The binder covers a patch where a beta strand of the target runs beside a helix. The strand offers backbone for hydrogen bonding, the helix carries both nonpolar and charged side chains, and a neighboring loop adds a tyrosine. The target is a Bet v I/Major latex protein domain-containing protein from Lactuca, and its partner is a 69-residue minibinder.

Target sequence: MALSGKLIGYIKISKKGDVFHDLFRHNPNEIAVISPDKIHACELVDGDRGTVGSLVHWHYSHEGKKKIDKAVIEAVNEENHMIVFNVVGGDLVDDKFKTMKVILHTEKKGDAQVITLTLEFEKLDTSVPYPTSFMDWFCHMLKDIDAHGKTE

Starting binder: MIRVKDPSENQKKALEEYLAELIDQKVDILDVYVEDGWGVSESYVTDKKGDIWIWTAVIPKEDLLEVLN

Folding the sequences together gives this model.
Amino acid sequence: MALSGKLIGYIKISKKGDVFHDLFRHNPNEIAVISPDKIHACELVDGDRGTVGSLVHWHYSHEGKKKIDKAVIEAVNEENHMIVFNVVGGDLVDDKFKTMKVILHTEKKGDAQVITLTLEFEKLDTSVPYPTSFMDWFCHMLKDIDAHGKTE
Amino acid sequence: MIRVKDPSENQKKALEEYLAELIDQKVDILDVYVEDGWGVSESYVTDKKGDIWIWTAVIPKEDLLEVLN
């Protein structure tokens, strides 16, 4: 069996897609206020915040454990609110994945917006499961962002 | 895009079992097709909190065709 694959999740959102793009790209530490049980910090380690080539460390809780992922912003596209994180190290990938990219973008469908979350990966070996626990965790964080401030 | 036309009940069951093993979640297949060398399977997936999502698993085309045969 081949080691390459993808998981793609689709989240209907009520906020405009630029809200999500701006958070992940420019103001990621605000996510720690919005979804504090999941995201703790996004540390800028190298480069300029929100730029292609910048290195960030995501500090988060997943599966009851505090974790760190090391990610480089590989690409952005403001027209469809796309951001690509190349996860080059940390708890998501170490001993599991040779490559891992986390891709967000949006589409407008009528009066509604949809976020597409793609996990694009190559596993280190066939025994590594698809990253469904991380996909589930991320989808719930996106719902937290979409719900934020709407309950007043 | 090449759709898998009307899989037999056995083919559907085999694919659901394969995908459930692969993604460690219960799946109910919505659509299956081949695109650009990839096998694409869109499904309802029930997570451990009981929430239902639509997720797409993308696997090599050869792996999909092997499961269906």
């Amino acid at each position: 069996m081949a080691l390459s694959g993808k998981l793609i999740g689709y989240i209907k959102i009520s906020k405009k897609g630029d809200v999500f793009h701006d958070l992940f790209r420019h103001n990621p530490n605000e996510i720690a206020v919005i979804s504090p049980d999941k995201i703790h910090a996004c540390e800028l380690v190298d480069g300029d915040r929100g730029t292609v080539g910048s290195l960030v460390h995501w500090h988060y809780s997943h599966e009851g454990k505090k974790k760190i992922d090391k990610a480089v912003i590989e690409a952005v596209n403001e027209e469809n609110h796309m951001i690509v994180f190349n996860v080059v190290g940390g708890d998501l990938v170490d001993d599991k994945f040779k490559t891992m990219k986390v891709i967000l973008h949006t589409e407008k469908k009528g009066d509604a917006q949809v976020i597409t979350l793609t996990l694009e990966f190559e596993k280190l070996d066939t025994s590594v499961p698809y990253p469904t626990s991380f996909m589930d965790w991320f989808c719930h964080m996106l719902k937290d962002i979409d719900a934020h401030g709407k309950t007043e | 895009m090449i759709r898998v036309k009307d899989p037999s009940e056995n083919q559907k069951k085999a694919l659901e079992e394969y995908l459930a093993e692969l993604i460690d979640q219960k799946v109910d297949i919505l659509d299956v097709y081949v695109e650009d060398g990839w096998g694409v399977s869109e499904s309802y997936v029930t997570d451990k909190k009981g929430d239902i999502w639509i997720w797409t698993a993308v696997i090599p085309k050869e792996d999909l065709l092997e499961v269906l045969n």

Every structure and outcome here is computed, and none has been tested in the lab. Each design makes one swap in the binder and is compared with the best design so far, on which it is built.

## Design 1: T56M

Methionine replaces Thr56 in the binder's third strand. The threonine pairs its backbone with the target's Ile8, rests against Ile8 and Tyr10, and hydrogen bonds to Tyr10.

Computed binding stays about level, so the starting binder remains in place. The variant cannot be positioned reliably on the target, which leaves it unclear what methionine does there.

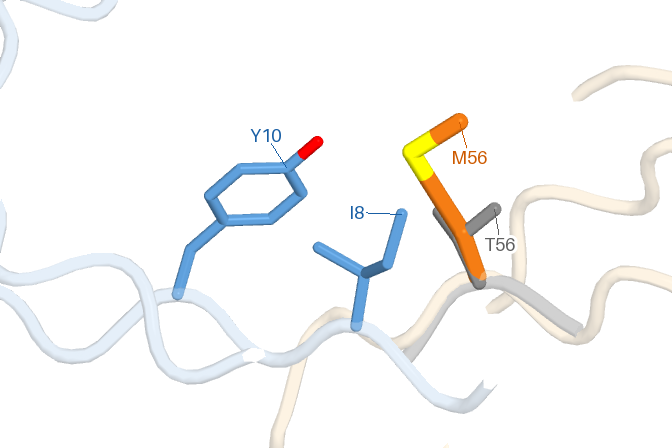
T56M beside the target's Ile8 and Tyr10, with the old side chain in gray, the new one in orange and target residues in blue. Each close-up shows one of several predicted models, with close polar atoms joined by dashes; only those that persist from model to model count as bonds in the text.

## Design 2: W53E

Trp53, also in the binder's third strand, becomes glutamate. Its rings lie against Cys139, His140 and Lys143 on the target helix.

This design is predicted to bind worse, and the swap is dropped. No dependable pose emerges, but glutamate probably gives up a broad packing surface while bringing negative charge near the target's Asp136.

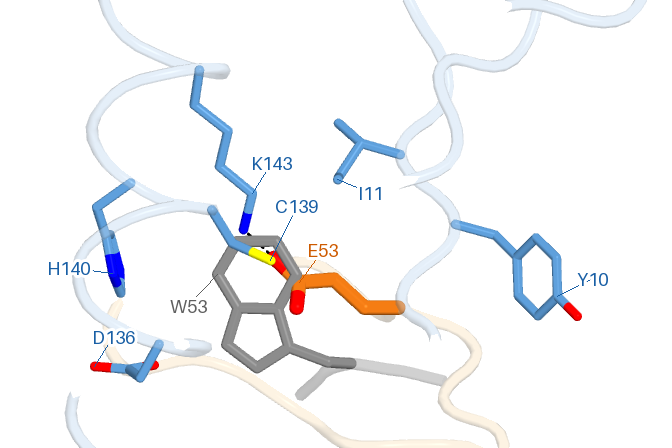
W53E with the target's Tyr10, Ile11, Asp136, Cys139, His140 and Lys143.

## Design 3: T56F

The binder's Thr56, which touches the target's Ile8 and hydrogen bonds to Tyr10, now becomes phenylalanine.

Predicted binding is weaker, so threonine stays. The variant's placement is uncertain. Methionine also lacks a hydroxyl and makes little difference, so the rigid bulk of the ring is a likelier cause than a missing hydrogen bond alone.

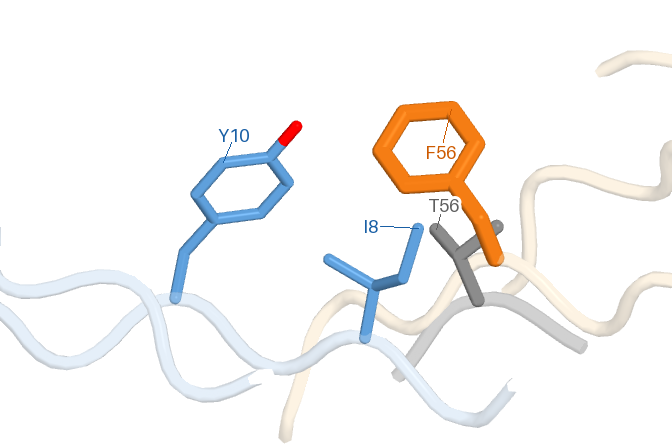
T56F next to the target's Ile8 and Tyr10.

## Design 4: I59A

Alanine takes the place of Ile59, a third-strand binder residue that only grazes the target's Tyr130.

The swap is predicted to destabilize the complex and is set aside. There is no trustworthy pose to inspect, and so faint a contact hardly explains the loss. Isoleucine may help support the binder's own fold.

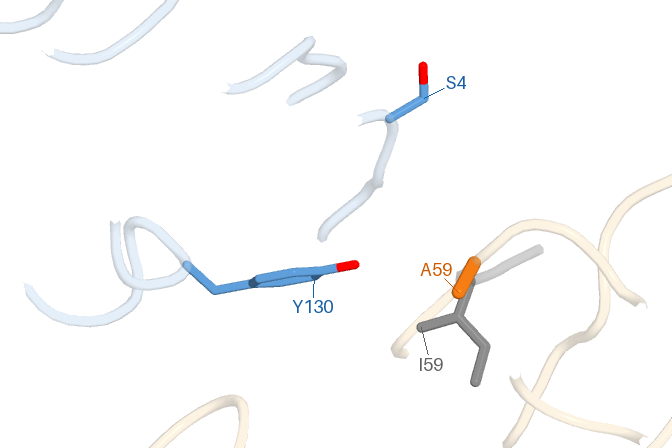
I59A with the target's Ser4 and Tyr130.

## Design 5: Q25M

Gln25 sits in a binder loop, in light contact with the target's Thr132. It changes to methionine.

Computed binding goes up sharply, making this the best design so far. Met25 lies against the target's Asp136. Nearby, the binder's Trp53 gains a hydrogen bond to Asp136, and its Trp55 gains contact with the target's Gly9 and Cys139. A flexible, nonpolar side chain here may help both tryptophans settle onto the surface.

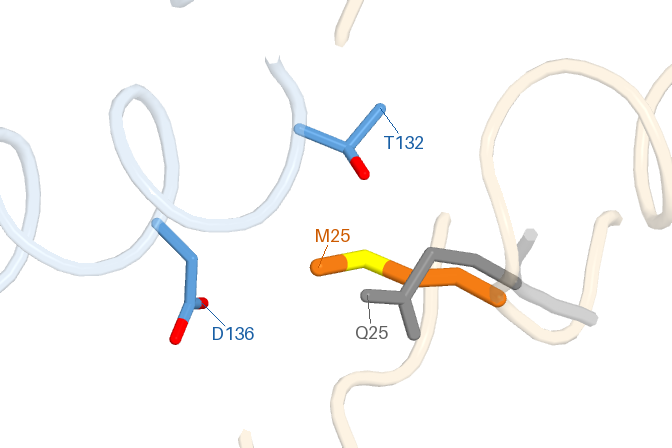
Q25M beside the target's Thr132 and Asp136.

## Design 6: W53Q

With Met25 carried forward, glutamine replaces the binder's Trp53, which hydrogen bonds to the target's Asp136 and covers Cys139, His140 and Lys143.

The result is expected to be a much weaker binder, so tryptophan stays. Gln53 keeps the hydrogen bond but loses the packing, and the binder's Trp55 loses contact with the target's Gly9 and Cys139. The hydrogen bond apparently cannot do the job without the large aromatic surface.

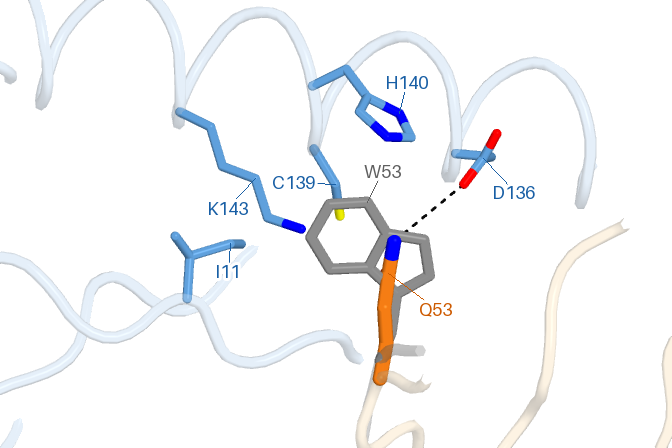
W53Q among the target's Ile11, Asp136, Cys139, His140 and Lys143.

## Design 7: D63V

Asp63, in the binder's second helix, just brushes the target's Ala2. It becomes valine.

Predicted binding is essentially unchanged, and the swap is not kept. Val63 makes no lasting contact with the target, while the binder's Asp51 trades its hydrogen bond to the target's His140 for simple packing. Position 63 seems too peripheral to matter much.

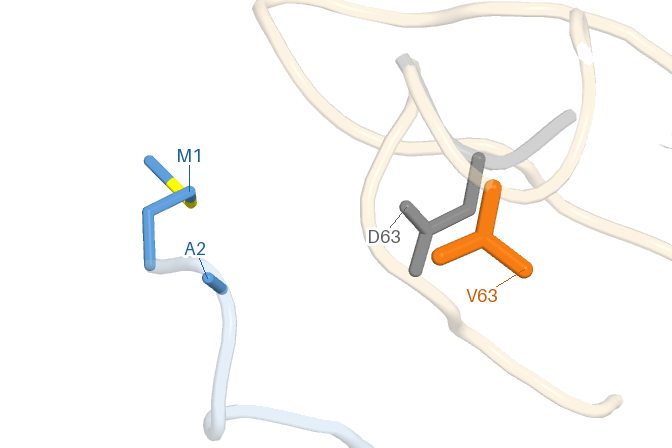
D63V near the target's Met1 and Ala2.

## Design 8: I23R

Arginine replaces Ile23 in the binder's first helix. The isoleucine leans on the target's Thr132 and makes a backbone hydrogen bond to it.

Computed binding goes down steeply, and isoleucine is retained. The variant has no reliable bound arrangement. A long, charged side chain plausibly fits poorly where a compact, nonpolar one sits close against the target.

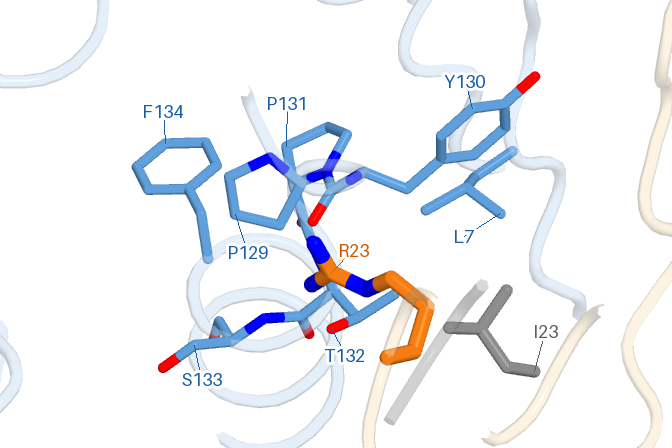
I23R laid onto the earlier design's pose, with the target's Leu7 and Pro129 through Phe134.

## Design 9: I54V

The binder's Ile54, on the third strand, rests against the target's Tyr10. Valine shortens it by one carbon.

The two versions are predicted to bind about equally well, so Ile54 stays. Val54 still touches Tyr10 and also forms a backbone hydrogen bond with it. The extra carbon appears to contribute little.

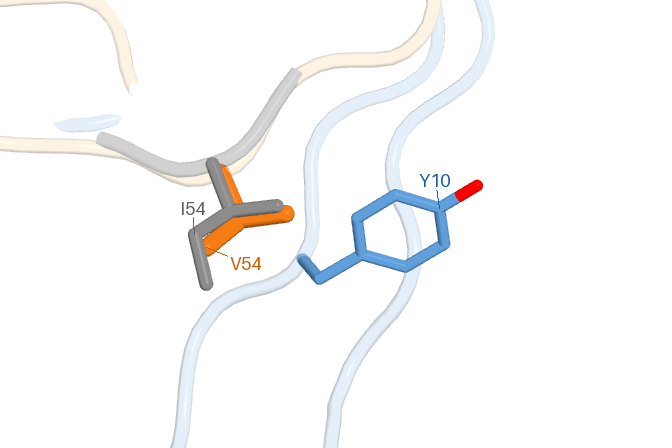
I54V against the target's Tyr10.

## Design 10: D47N

Asp47, in the binder's second strand, touches the target's Asp136, putting two negative charges close together. It becomes asparagine.

Predicted binding is stronger, and Asn47 joins Met25 in the best design so far. The neutral amide hydrogen bonds to Asp136, probably turning a repulsion into an attraction with little change in size.

Other contacts shift too. The binder's Ile23 moves its packing to the target's Tyr130, and Met25 moves to Thr132. The binder's Ile59 eases off Tyr130, and its Asp51 now sits near Asp136, so some repulsion may remain.

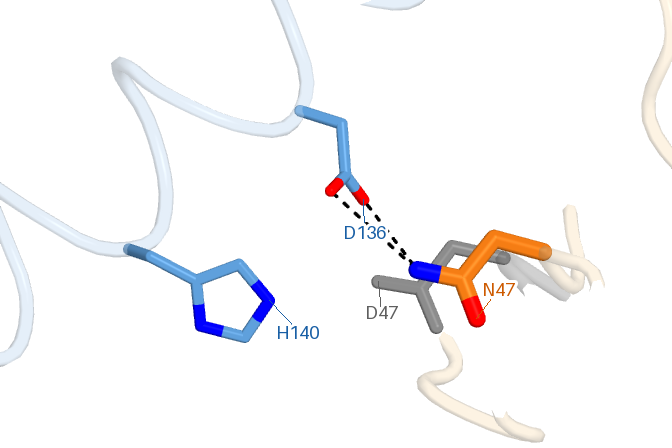
D47N with the target's Asp136 and His140.

## Design 11: V40Y

Tyrosine replaces Val40, a second-strand binder residue with no consistent target contact.

This swap is predicted to stabilize the complex and is carried forward with Met25 and Asn47. Tyr40 only skims the target's Lys6 and Ile8, but the binder's Trp55 gains contact with Leu7 of the target, as its Val58 does with Ile8. The benefit may come largely from a closer fit of the neighboring strand.

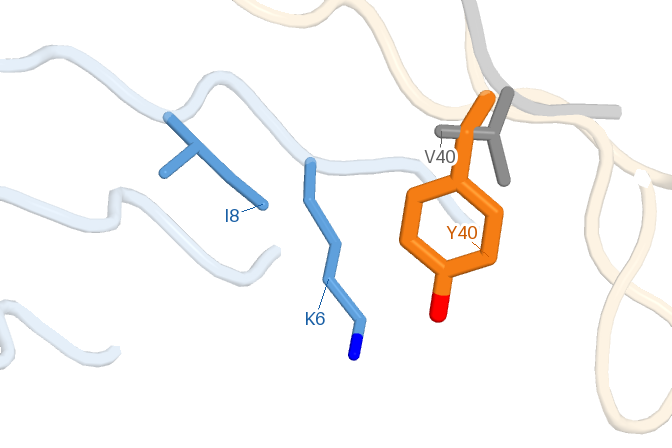
V40Y near the target's Lys6 and Ile8.

## Design 12: V58I

Val58, in the binder's third strand, pairs its backbone with the target's Lys6 and nestles against Lys6 and Ile8. Isoleucine adds one carbon.

The variant is predicted to bind worse, so valine stays. Ile58 makes the same contacts, which leaves the loss unexplained. The space may simply be too snug for a larger side chain.

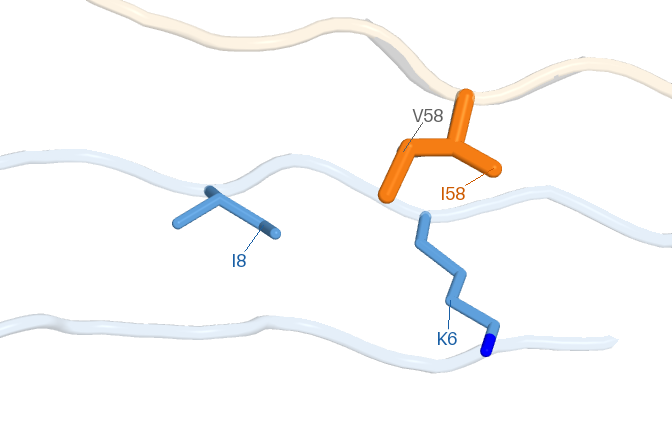
V58I beside the target's Lys6 and Ile8.

## Design 13: V4L

Leucine replaces Val4, which lies in a binder loop and has no persistent contact with the target.

Computed binding holds steady, and the swap is left behind. Leu4 does not engage the target either, the likely reason this mild change has so little effect.

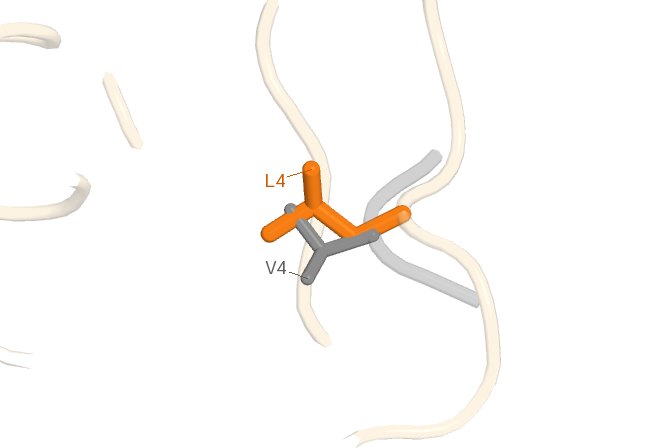
V4L, with no target residue close enough to be drawn.

## Design 14: W38Y

Trp38, on the binder's second strand, lies over the target's Ser4 and Gly5. It becomes tyrosine.

This is expected to be a comparable binder, and Trp38 remains. Tyr38 touches Ser4 but no longer Gly5, while the binder's Tyr40 settles against the target's Ile8. A smaller aromatic ring seems sufficient here, perhaps helped by that neighbor.

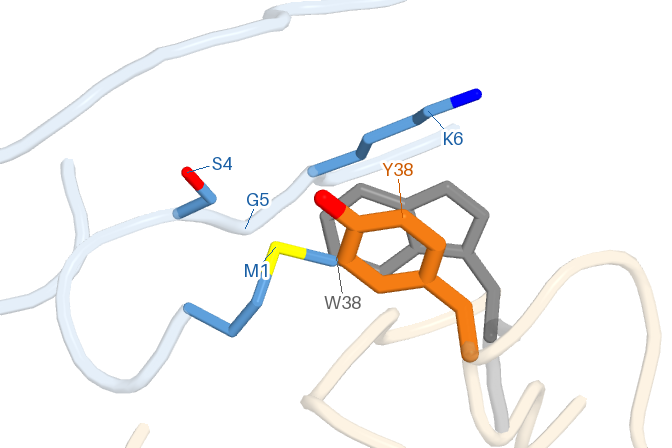
W38Y with the target's Met1, Ser4, Gly5 and Lys6.

## Design 15: I59D

The binder's Ile59, in glancing contact with the target's Tyr130, changes to aspartate.

Predicted binding is far weaker, and the swap is discarded. No reliable pose is available to explain why. Since alanine also does worse here, a sizable nonpolar residue may be needed to hold the binder's third strand in shape, with a charge being especially disruptive.

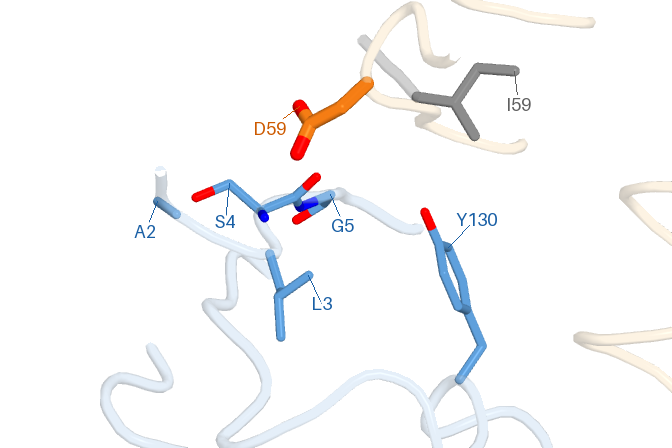
I59D laid onto the earlier design's pose, with the target's Ala2 through Gly5 and Tyr130.

## Design 16: W53H

Histidine replaces the binder's Trp53, which now spans the target's Ile11, Cys139, His140 and Lys143 and hydrogen bonds to Asp136.

Computed binding goes down, so tryptophan is kept. His53 preserves the bond to Asp136 but not the packing. Hydrogen bonds from the binder's Asn47 to Asp136 and from its Asp51 to His140 also disappear. Like glutamine and glutamate, histidine is probably too small and polar to cover this part of the helix.

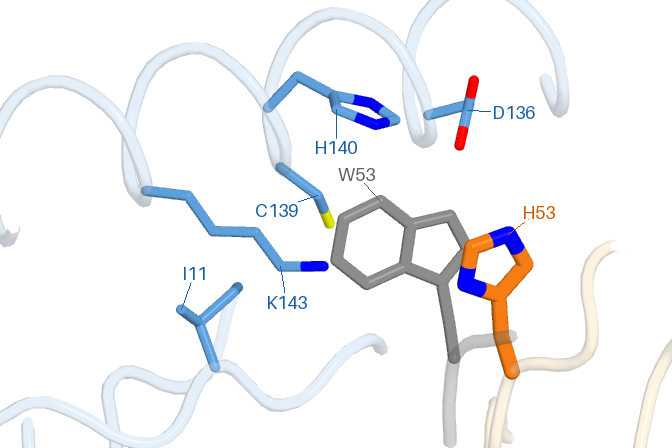
W53H among the target's Ile11, Asp136, Cys139, His140 and Lys143.

## Design 17: I54T

The binder's Ile54 becomes threonine. In the best design so far, it both touches the target's Tyr10 and pairs with its backbone.

There is no real change in predicted binding, and the swap is not adopted. Thr54 keeps both interactions. Isoleucine, valine and threonine all branch at the beta carbon and suit strands, which may matter more here than being nonpolar.

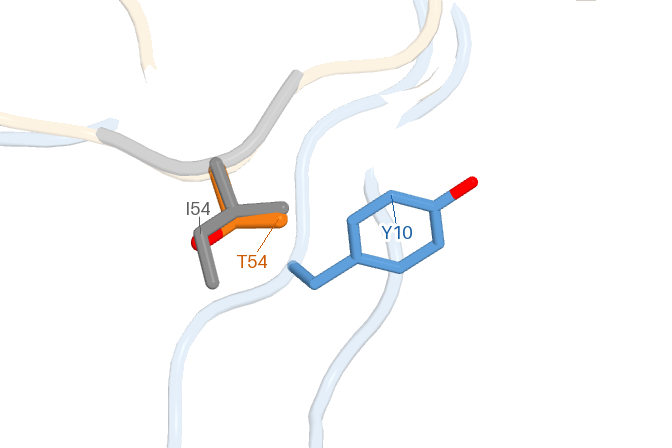
I54T against the target's Tyr10.

## Design 18: V58D

Aspartate replaces the binder's Val58, which sits against the target's Lys6 and Ile8 and shares a backbone hydrogen bond with Lys6.

The swap is predicted to destabilize the complex severely, and valine stays. The binder shifts, with Asp58 touching and pairing with the target's Ser4 instead. Its Trp53 picks up the target's Thr132, Met135 and Asp136, while its Leu22, Ile23 and Trp38 lose contacts with Tyr130, Thr132 and Ser4, respectively. Burying a charge beside Ile8 probably makes the original strand pairing too costly.

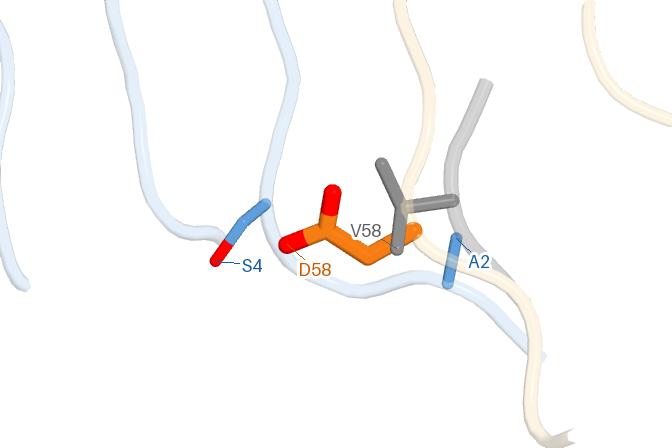
V58D with the target's Ala2 and Ser4, the old binder laid onto the new pose.

## Design 19: N47K

Lysine replaces the binder's Asn47, which hydrogen bonds to the target's Asp136.

This design is predicted to bind far worse, so asparagine remains. A salt bridge to Asp136 might seem natural, but there is no dependable pose to show one. Alongside the aspartate result, this suggests that the site prefers a short, neutral hydrogen bonding group and may lack room for lysine.

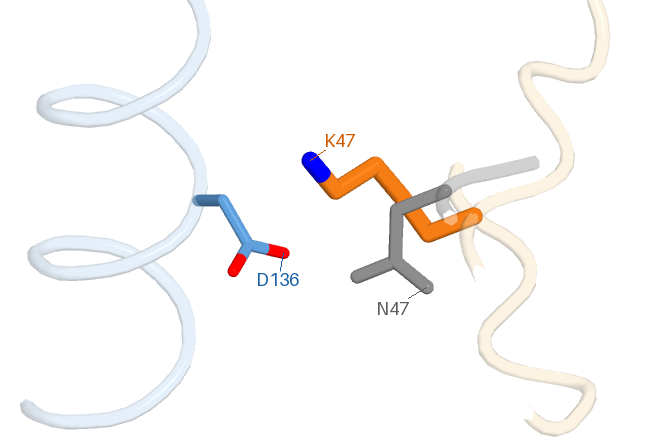
N47K beside the target's Asp136.

## What this target wants

The best design overall is design 11, carrying Q25M/V40Y/D47N. Its predicted binding is far stronger than the starting binder's, and its interface is modelled with confidence.

Final binder: MIRVKDPSENQKKALEEYLAELIDMKVDILDVYVEDGWGYSESYVTNKKGDIWIWTAVIPKEDLLEVLN

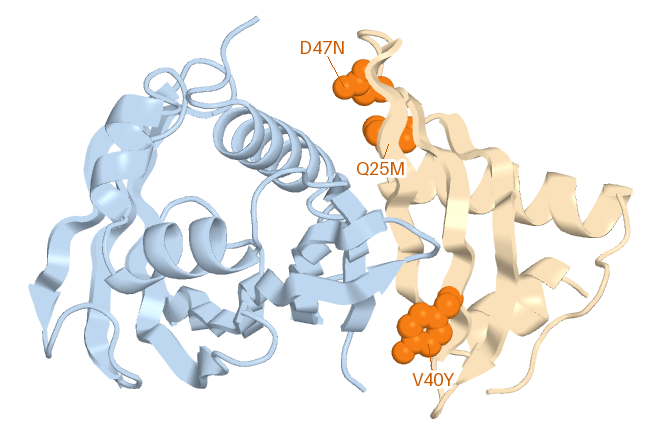
The whole final complex, with the target in pale blue, the binder in pale orange and the side chains changed by Q25M/V40Y/D47N as orange spheres.

The predictions favor a binder that pairs a strand with the target's own, joining binder positions 54, 56 and 58 to the backbone of Tyr10, Ile8 and Lys6. Position 58 does best with valine, position 56 accepts threonine or methionine, and position 54 tolerates any of the three beta-branched residues. Next door, tyrosine is preferred to valine at 40, and either tryptophan or tyrosine serves at 38.

Against the target helix, they favor broad packing with neutral hydrogen bond partners for Asp136. The binder's Trp53 supplies both and outperforms every replacement tried. Its Trp55 bridges the target's strand and helix, though no swap tests its importance. Asparagine at binder position 47, methionine at 25 and isoleucine at 23 complete this side, and isoleucine at 59 seems to matter despite scarcely reaching the target.

The predictions argue against smaller polar residues at binder position 53, phenylalanine at 56 and extra bulk at 58. They also disfavor arginine at 23, aspartate at 58 or 59, and either charge at 47, even the one that looks complementary to the target.